Side-chain swaps in a minibinder against a Streptomyces DinB family protein

Target, a Streptomyces DinB family protein or one domain of it: MVADALREYTAGWQRLLRAPELDDRRAGLPAWSPLESGCHVRDMCLLFHTRLDAILGESAIAPRISTEGDTLRRYQDEDPRQVAEELGRAAVTLARRLAAFTAEDWDRADPRLADPRLTVGFFTRHLLHDIAHDLAEAERDQ

Starting design, an 80-residue minibinder: MIEKLYGKSWPLIDKIRDLLKKARKAGFDELAEEVRKLLRKFKGIKLSQYYSFNFEKFEKDVKKAEKELEKLEKEFEKKK

Predicted structure:
Amino acid sequence: MVADALREYTAGWQRLLRAPELDDRRAGLPAWSPLESGCHVRDMCLLFHTRLDAILGESAIAPRISTEGDTLRRYQDEDPRQVAEELGRAAVTLARRLAAFTAEDWDRADPRLADPRLTVGFFTRHLLHDIAHDLAEAERDQ
Amino acid sequence: MIEKLYGKSWPLIDKIRDLLKKARKAGFDELAEEVRKLLRKFKGIKLSQYYSFNFEKFEKDVKKAEKELEKLEKEFEKKK
């Protein structure tokens, strides 16, 4: 199920971020480190509620997360232990929400978009693919 | 198929990352820095898709990133 897949990827991310051999200051690496990718995943989970709220007709207080380079610069300064904990909480909250969706919820399209195939199900599968892709890349780099 | 909105982003990131590796291995430091900047910019574009409702801008930004990558790939081939 979608919620189970999210929990599995989250456990993988937490394992990676908590590993004693995690080195997020490697010389010569691009700015795309495992720590930065983990922060990105956490923020994707948090921001996704904004997409869901918009489709489901709910009002929500979305976290203010910059999508500019300032956010990425701050990512490299975050604490991996804290990020693992925050990602876990964000993912648990999202997984619980997704597990409560009915078949009708999954098929609802964003009313502000012209394409009826851009549904809750579509965006959720895209999010899961993002999270899984980033985890696989981060594990390869370790 | 909805591949044009989302399917392009995965191959594009992989291509940018691969070019960065090649440029660094070849010692093309200035080119590598430009590729690294493109990678960080594209991460920001991807993040915005989860709260932004402007999918036309997202597609436009993805296409701009594809064109910039193509330019950097040609620059790599000229130096190689």
């Amino acid at each position: 199920m979608v919620a189970d897949a999210l929990r599995e990827y989250t456990a993988g991310w937490q394992r990676l971020l908590r590993a004693p051999e995690l080195d997020d200051r490697r010389a010569g690496l691009p700015a795309w480190s495992p720590l930065e990718s983990g922060c990105h995943v956490r923020d994707m989970c948090l921001l996704f509620h904004t997409r869901l709220d918009a489709i489901l007709g709910e009002s929500a207080i979305a976290p203010r997360i910059s999508t500019e380079g300032d956010t990425l610069r701050r990512y490299q300064d975050e604490d991996p232990r804290q990020v693992a904990e925050e990602l876990g909480r964000a993912a648990v909250t999202l997984a619980r929400r997704l597990a409560a969706f009915t078949a009708e919820d999954w098929d609802r399209a964003d009313p502000r978009l012209a394409d009826p195939r851009l549904t809750v199900g579509f965006f959720t599968r895209h999010l899961l693919h993002d999270i899984a892709h980033d985890l696989a890349e981060a594990e390869r780099d370790q | 198929m909805i591949e044009k909105l989302y399917g392009k982003s995965w191959p594009l990131i992989d291509k940018i990352r691969d070019l960065l590796k090649k440029a660094r291995k070849a010692g093309f430091d200035e080119l590598a820095e430009e590729v690294r900047k493109l990678l960080r910019k594209f991460k920001g574009i991807k993040l915005s898709q989860y709260y932004s409702f402007n999918f036309e801008k997202f597609e436009k930004d993805v296409k701009k990133a594809e064109k910039e990558l193509e330019k950097l790939e040609k620059e790599f081939e000229k130096k190689k």

The site is mostly helical. One target helix supplies H40, D43, M44, L47 and R51, and another supplies F122, H126, H129, D130, H133 and E137. Loops carrying P30 to W32, T67, R112 and L113 border them. The binder lays its first helix along the target's H126 helix and sets the end of its second helix near the target's M44, followed by a short loop and a third helix. All structures and binding outcomes here are computed, and none is measured. Each design is compared with the working design, the best up to that point, which is initially the starting sequence.

1. I13L + F53V leaves predicted binding about the same, and neither swap is kept. In the binder's first helix, position 13 only grazes the target's H133 with either isomer. In the binder's loop, F53 rests against the target's A54 and R112, while the smaller valine reaches only R112. The aromatic ring seems to add little at this edge of the site.

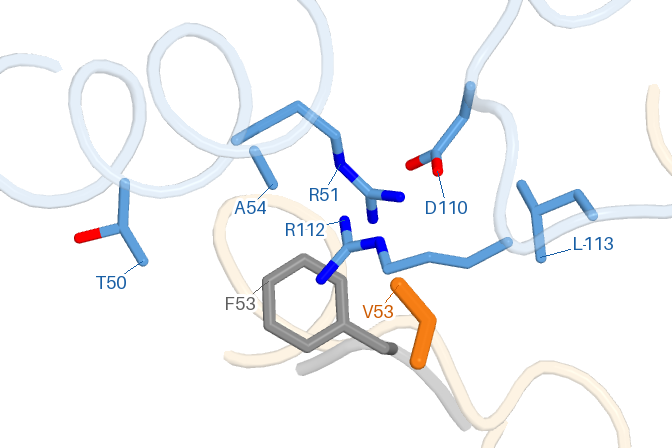
The F53V swap near target A54 and R112, with the old side chain in gray, the new one in orange and target residues in blue. Here and below, any dashes link polar atoms that lie close in one sampled model; the text goes by what most predictions agree on, which may be fewer bonds.

2. With K43F + Y50E, both in the second helix, predicted binding is essentially unchanged, and the working design stays. Binder F43 keeps the lysine's contacts with target W32 and H40. Binder Y50 lies among target M44, L47, F48, H126 and L127 and hydrogen-bonds to D130. Glutamate retains only M44 and L47 and brings its negative charge close to D130. That looks costly, so the tolerance is unexplained, although a new salt bridge from binder R36 to target E36 may compensate.

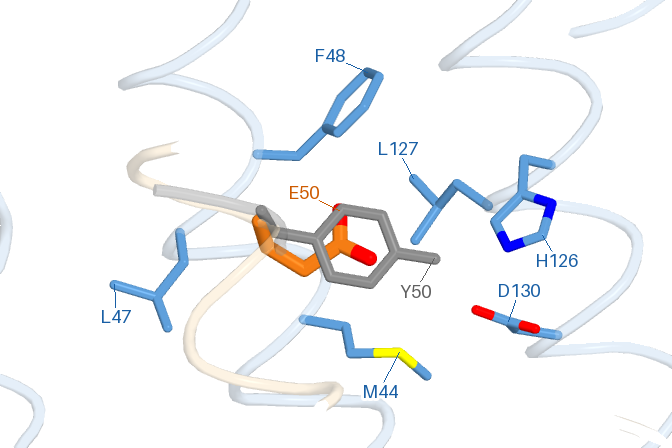
The Y50E swap among target M44, L47, F48, H126, L127 and D130.

3. R40S + L47F is a poorer predicted binder and is set aside. In the second helix, binder R40 forms a salt bridge with target E36 and a hydrogen bond to the backbone of L72, and serine is too short for either. Binder L47 nestles against target H40, D43, M44, L47 and T67; phenylalanine keeps all but T67. Either the lost arginine or the fit of a broad, rigid ring could be responsible.

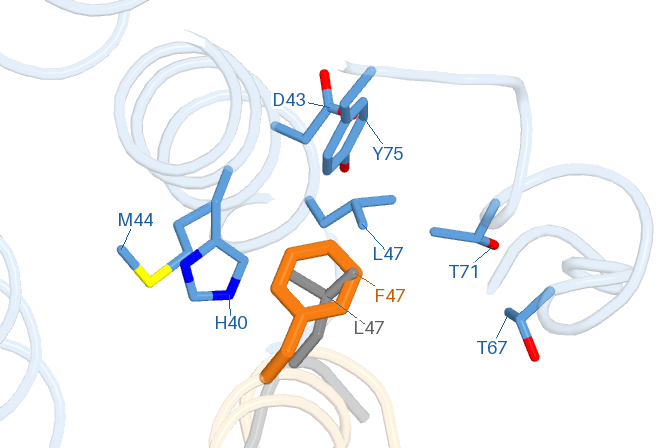
The L47F swap beside target H40, D43, M44, L47 and T67.

4. The calculation disfavors Y6T + Y50L, so both tyrosines remain. Binder Y6, in the first helix, covers target F122, F123 and H126, a ring-rich patch that threonine hardly reaches. Leucine at binder position 50 touches target M44 and L47 but cannot hydrogen-bond to D130. Since glutamate gave up much the same contacts in design 2 without a net penalty, the loss of Y6 is the likelier cause.

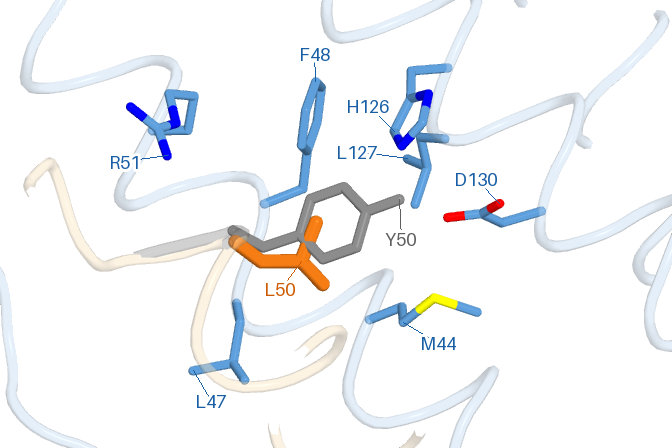
The Y50L swap near target M44, L47, F48 and D130.

5. Predicted binding is reduced by K46Q + L47I, and the pair is dropped. Binder K46, in the second helix, makes a salt bridge with target D130, which neutral glutamine only brushes. Binder I47 meets the same target residues as the leucine did. The missing charge pair is the visible loss, but isoleucine branches closer to the backbone and may also fit less well.

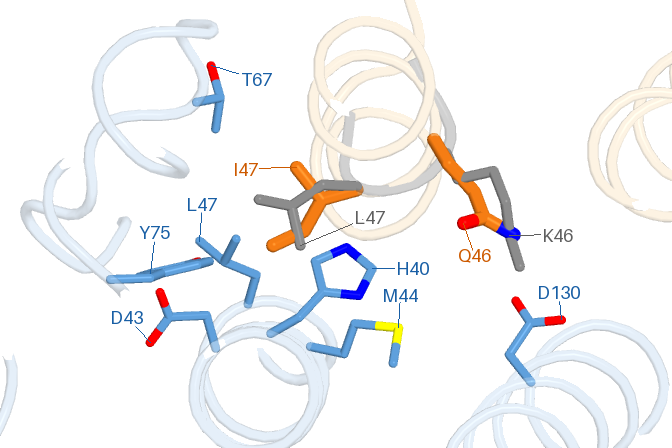
The K46Q and L47I swaps near target H40, D43, M44, L47 and D130.

6. S48V + F55M is a better predicted binder and becomes the working design. Binder position 48, in the second helix, has only marginal contact with target T67 before and after. In the third helix, binder F55 touches target R51, L113, L118 and F123, whereas methionine touches only L113. Meanwhile binder Y51 gains contact with target P63. The contacts do not readily explain the improvement, though a flexible methionine may let the neighboring residues settle better.

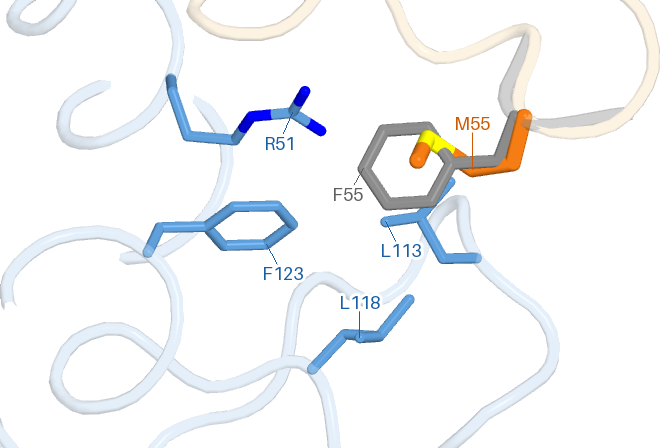
The F55M swap near target R51, L113, L118 and F123.

7. For L47S + S52Q, predicted binding is sharply reduced, and neither is kept. Serine at binder position 47 holds on to target H40 but leaves D43, M44 and L47, and binder K43 loses its hold on H40. In the loop, binder Q52 no longer makes the backbone hydrogen bond to target R51. Removing a well-enclosed nonpolar side chain probably leaves a gap, and the disturbed loop may add to the cost.

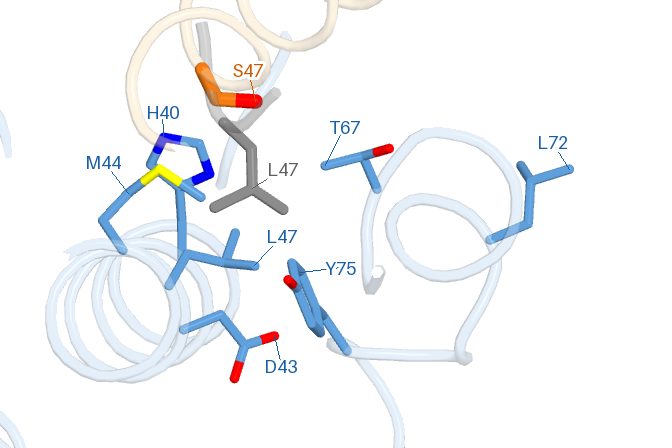
The L47S swap beside target H40, D43, M44 and L47.

8. R40Q + Y50W is disfavored by the calculation, leaving the working design as it is. Binder R40 here lies along target W32, L72 and R73 and pairs with E36; glutamine keeps only L72. Binder W50 still lies against target M44, F48 and L127, but loses the tyrosine's hydrogen bonds to D130 and the H126 backbone. Both swaps give up polar interactions, and their effects cannot be separated.

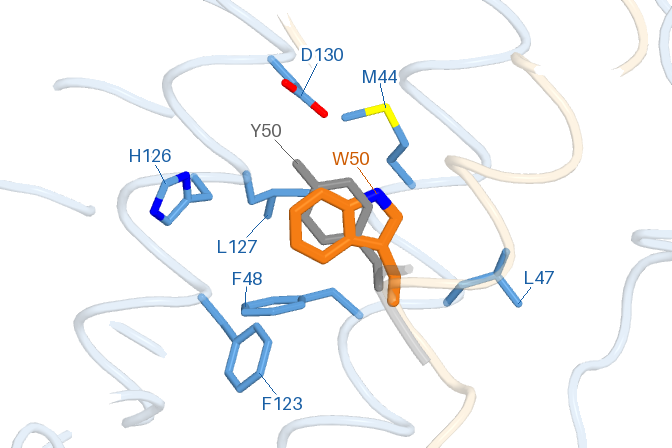
The Y50W swap among target M44, F48, H126, L127 and D130.

9. L20F + F53G improves predicted binding, and both swaps are carried forward. In the first helix, binder L20 scarcely reaches target P30, while phenylalanine rests on P30 and A31, a nonpolar surface suited to a ring. Binder G53 gives up contact with target A54, D110 and most of R112, but the backbone of binder Y51 now hydrogen-bonds to R112. Glycine may allow the loop to approach more closely, although either swap could supply the gain.

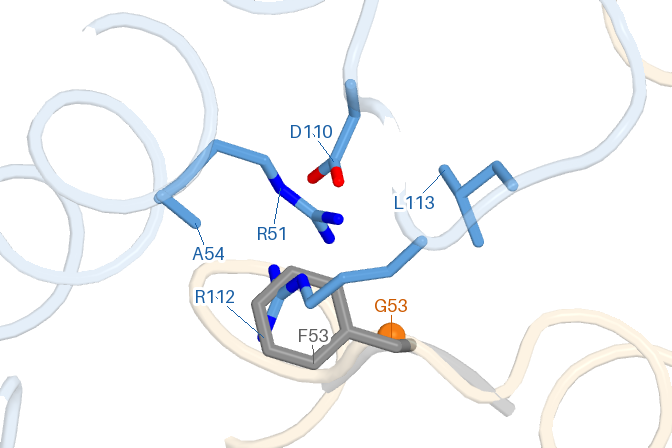
The F53G swap near target A54, D110, R112 and L113.

10. L47Q + Y51L gives a poorer predicted binder and goes no further. Binder Q47 finds a hydrogen bond to target Y75 but loses D43, M44 and T67. At the end of the second helix, binder Y51 spans target L47, T50, P63 and T67, and leucine falls short of P63 and T67. The new polar bond apparently does not repay the lost packing.

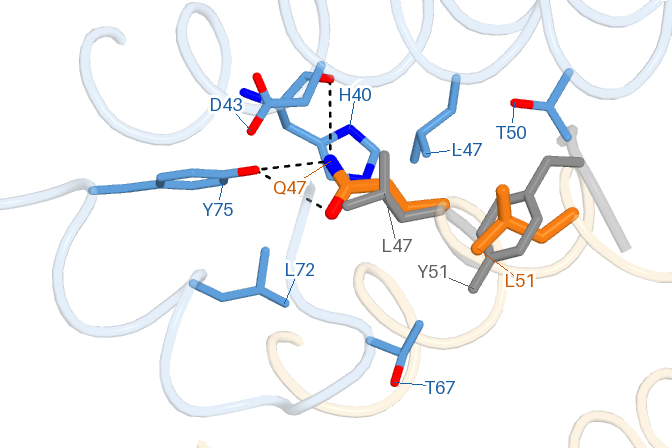
The L47Q and Y51L swaps near target H40, L47, T50, T67 and Y75.

11. Predicted binding holds about level with F20I + Y50T, so the working design stands. Binder I20 keeps target A31 but not P30. Binder T50 loses target L127 and the hydrogen bond to D130, yet touches M44, L47 and F48 and bonds to R51 through its backbone. As in design 2, position 50 seems able to do without its ring.

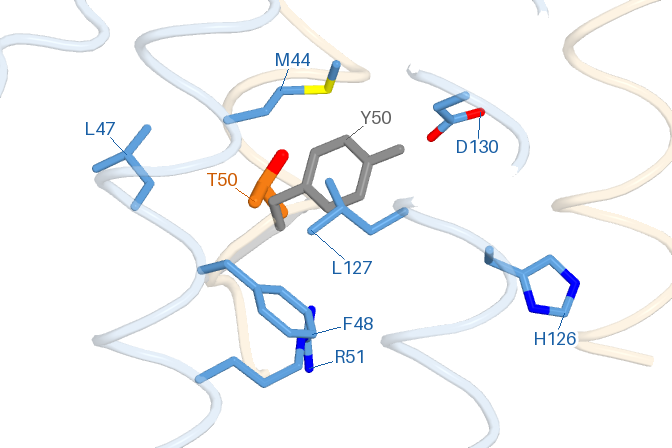
The Y50T swap near target M44, L47, F48, R51 and D130.

12. K43H + S52W is a much poorer predicted binder and is discarded. Binder H43 stays against target W32 and H40 and adds a hydrogen bond to W32, but loses the salt bridge that lysine makes here with D134. Binder W52 retains the backbone bond to target R51, while binder Y51 slips off T67. These changes seem small for such a drop. Because uncharged F43 was tolerated in design 2, a bulky tryptophan straining the loop is a plausible cause.

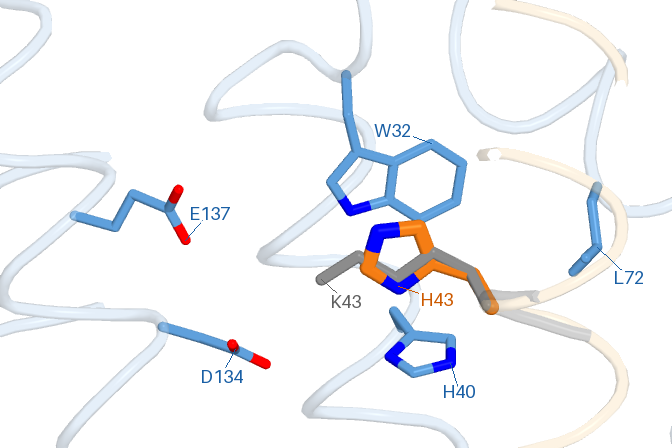
The K43H swap near target W32, H40 and D134.

13. F20G + Y50H makes no clear difference to predicted binding and is not adopted. Binder G20 has no lasting contact with the target. Binder H50 reproduces the tyrosine's contacts with target M44 and L127 and its hydrogen bond to D130, as a polar ring can, and adds a backbone bond to R51. That F20 can go without a net penalty hints that F53G mattered more in design 9, though H50 could be masking a loss.

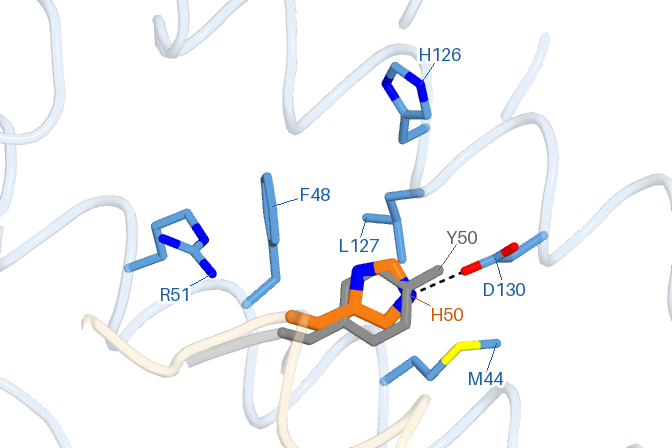
The Y50H swap near target M44, R51, L127 and D130.

14. The calculation strongly disfavors E3A + L47R, and the working design is retained. In the first helix, binder A3 makes firmer contact with target F122 than the glutamate did. Binder R47, like the earlier glutamine, hydrogen-bonds to target Y75 and abandons D43, M44 and T67. Binder K43 also loses its backbone bond to target H40. A long, charged side chain probably cannot fill the space that leucine occupies.

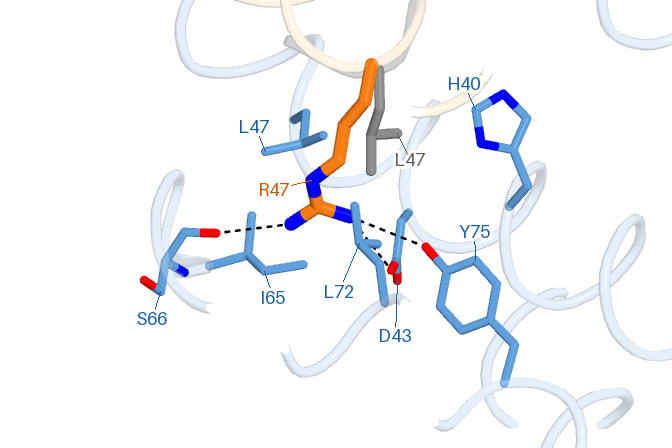
The L47R swap near target H40, D43, L47 and Y75.

15. With R17F + L39Q, predicted binding is greatly reduced, and both swaps are rejected. Binder R17, in the first helix, forms salt bridges with target E137 and D141; phenylalanine cannot, and contacts P30 instead. Binder L39, in the second helix, rests on target A31 and W32, and glutamine keeps only A31. The design removes a charge from an acidic patch and puts a polar group by a nonpolar one, and either mismatch could be costly.

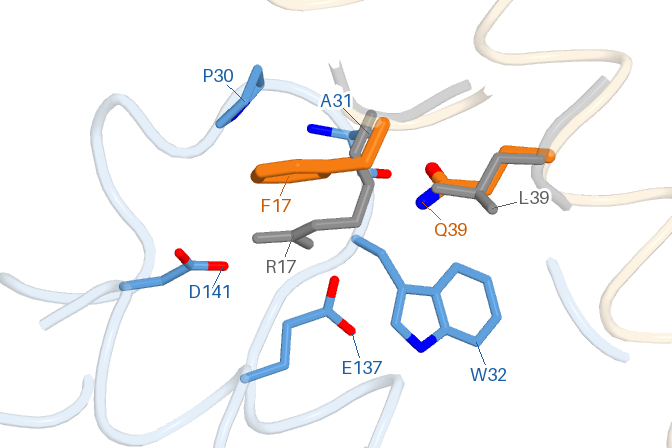
The R17F and L39Q swaps near target P30, A31, W32, E137 and D141.

16. W10Y + S52T is favored by the calculation and becomes the working design. In the first helix, binder Y10 preserves the tryptophan's contacts with target H129, D130 and H133 and its hydrogen bond to D130, and adds bonds to D134 and the D130 backbone. A ring tipped with a hydroxyl suits this mix of histidines and carboxylates. Binder T52 keeps the backbone bond to target R51 and gains one to R112. Both swaps may contribute.

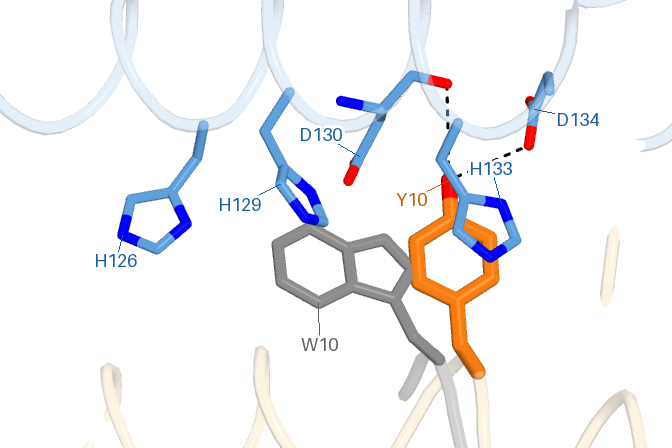
The W10Y swap among target H129, D130, H133 and D134.

17. R40Y + K43N reduces predicted binding and is not kept. Binder Y40 removes a positive charge from beside target R73, adds contact with G69 and L72, and hydrogen-bonds to E36. Binder N43 keeps the lysine's contacts with target W32 and H40. These local changes do not explain the decline. Farther off, the hydrogen bonds from binder Y10 to target D134 and from binder R24 to the target's L29 backbone disappear, suggesting a small shift of the whole binder.

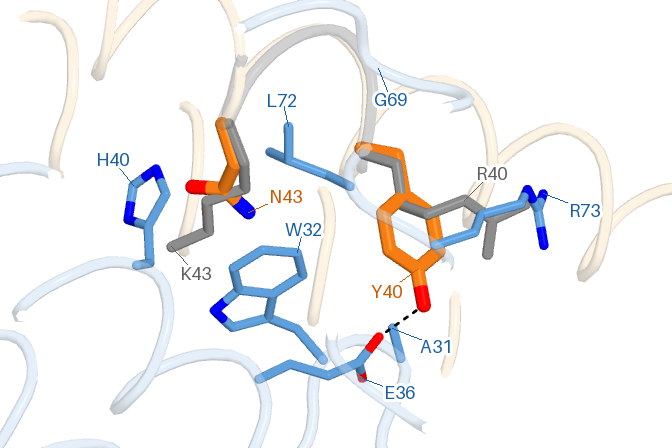
The R40Y and K43N swaps near target W32, E36, H40, L72 and R73.

18. Y51S + T52S is a poorer predicted binder, so the working design is unchanged. Binder S51 still touches target L47 and T50 but cannot reach P63. Binder S52 loses its backbone bond to target R112, and binder Y10 loses its bond to D134. Losing P63 echoes design 10, although the return to serine at position 52 may also undo part of the gain in design 16.

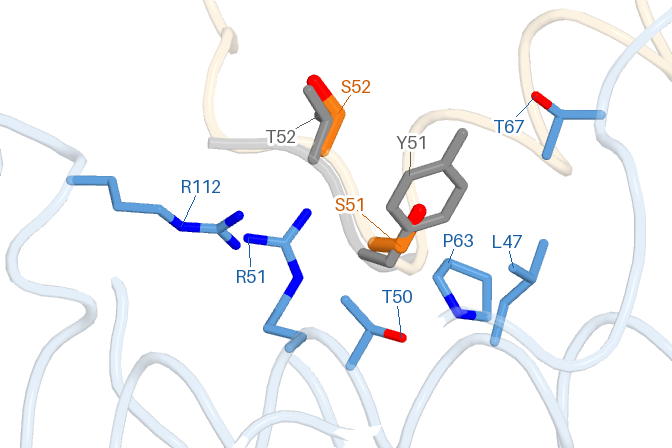
The Y51S and T52S swaps near target L47, T50, R51, P63 and R112.

The best design overall is design 16, which carries W10Y + L20F + S48V + S52T + F53G + F55M. It is a far better predicted binder than the start, and its interface is modelled with confidence.

Final sequence: MIEKLYGKSYPLIDKIRDLFKKARKAGFDELAEEVRKLLRKFKGIKLVQYYTGNMEKFEKDVKKAEKELEKLEKEFEKKK

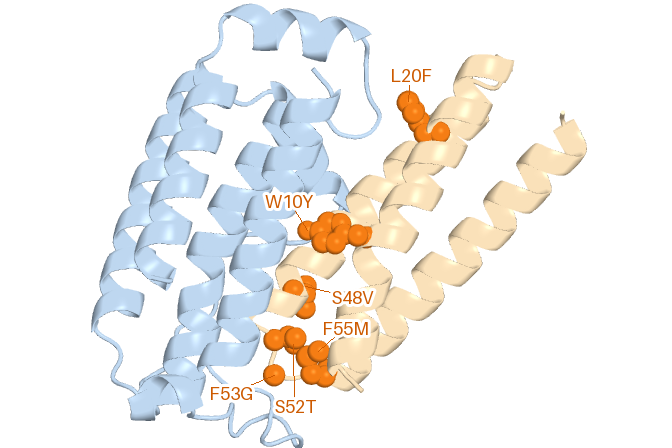
The whole final complex, with the target in pale blue, the binder in pale orange and the side chains that differ from the start as orange spheres.

What this target wants from a binder must be inferred, since every swap came with a partner. The predictions most consistently favor leucine at binder position 47, against target H40, D43, M44, L47 and T67. Every design that replaced it, whether with a polar, charged, aromatic or isomeric residue, fared worse. They also favor tyrosines at binder position 6, over target F122 and H126, at 10, by target D130 and D134, and at 51, reaching target P63. A nonpolar binder L39 suits the target's A31 and W32.

The calculations favor positive charges facing the target's acidic residues: binder R17 by E137 and D141, and binder K46 by D130. Binder R40 also appears worth keeping, though its charge alone does not explain why. Around the binder's loop, they favor threonine at 52, glycine at 53 and methionine at 55, with backbone hydrogen bonds to target R51 and R112, and valine at nearby 48.

Binder positions 20 and 50 look more tolerant, although the L50 and W50 designs fared worse. The largest predicted losses came with serine or arginine at binder position 47, glutamine or tryptophan at 52, and the joint removal of R17 and L39, so these are the first changes to avoid.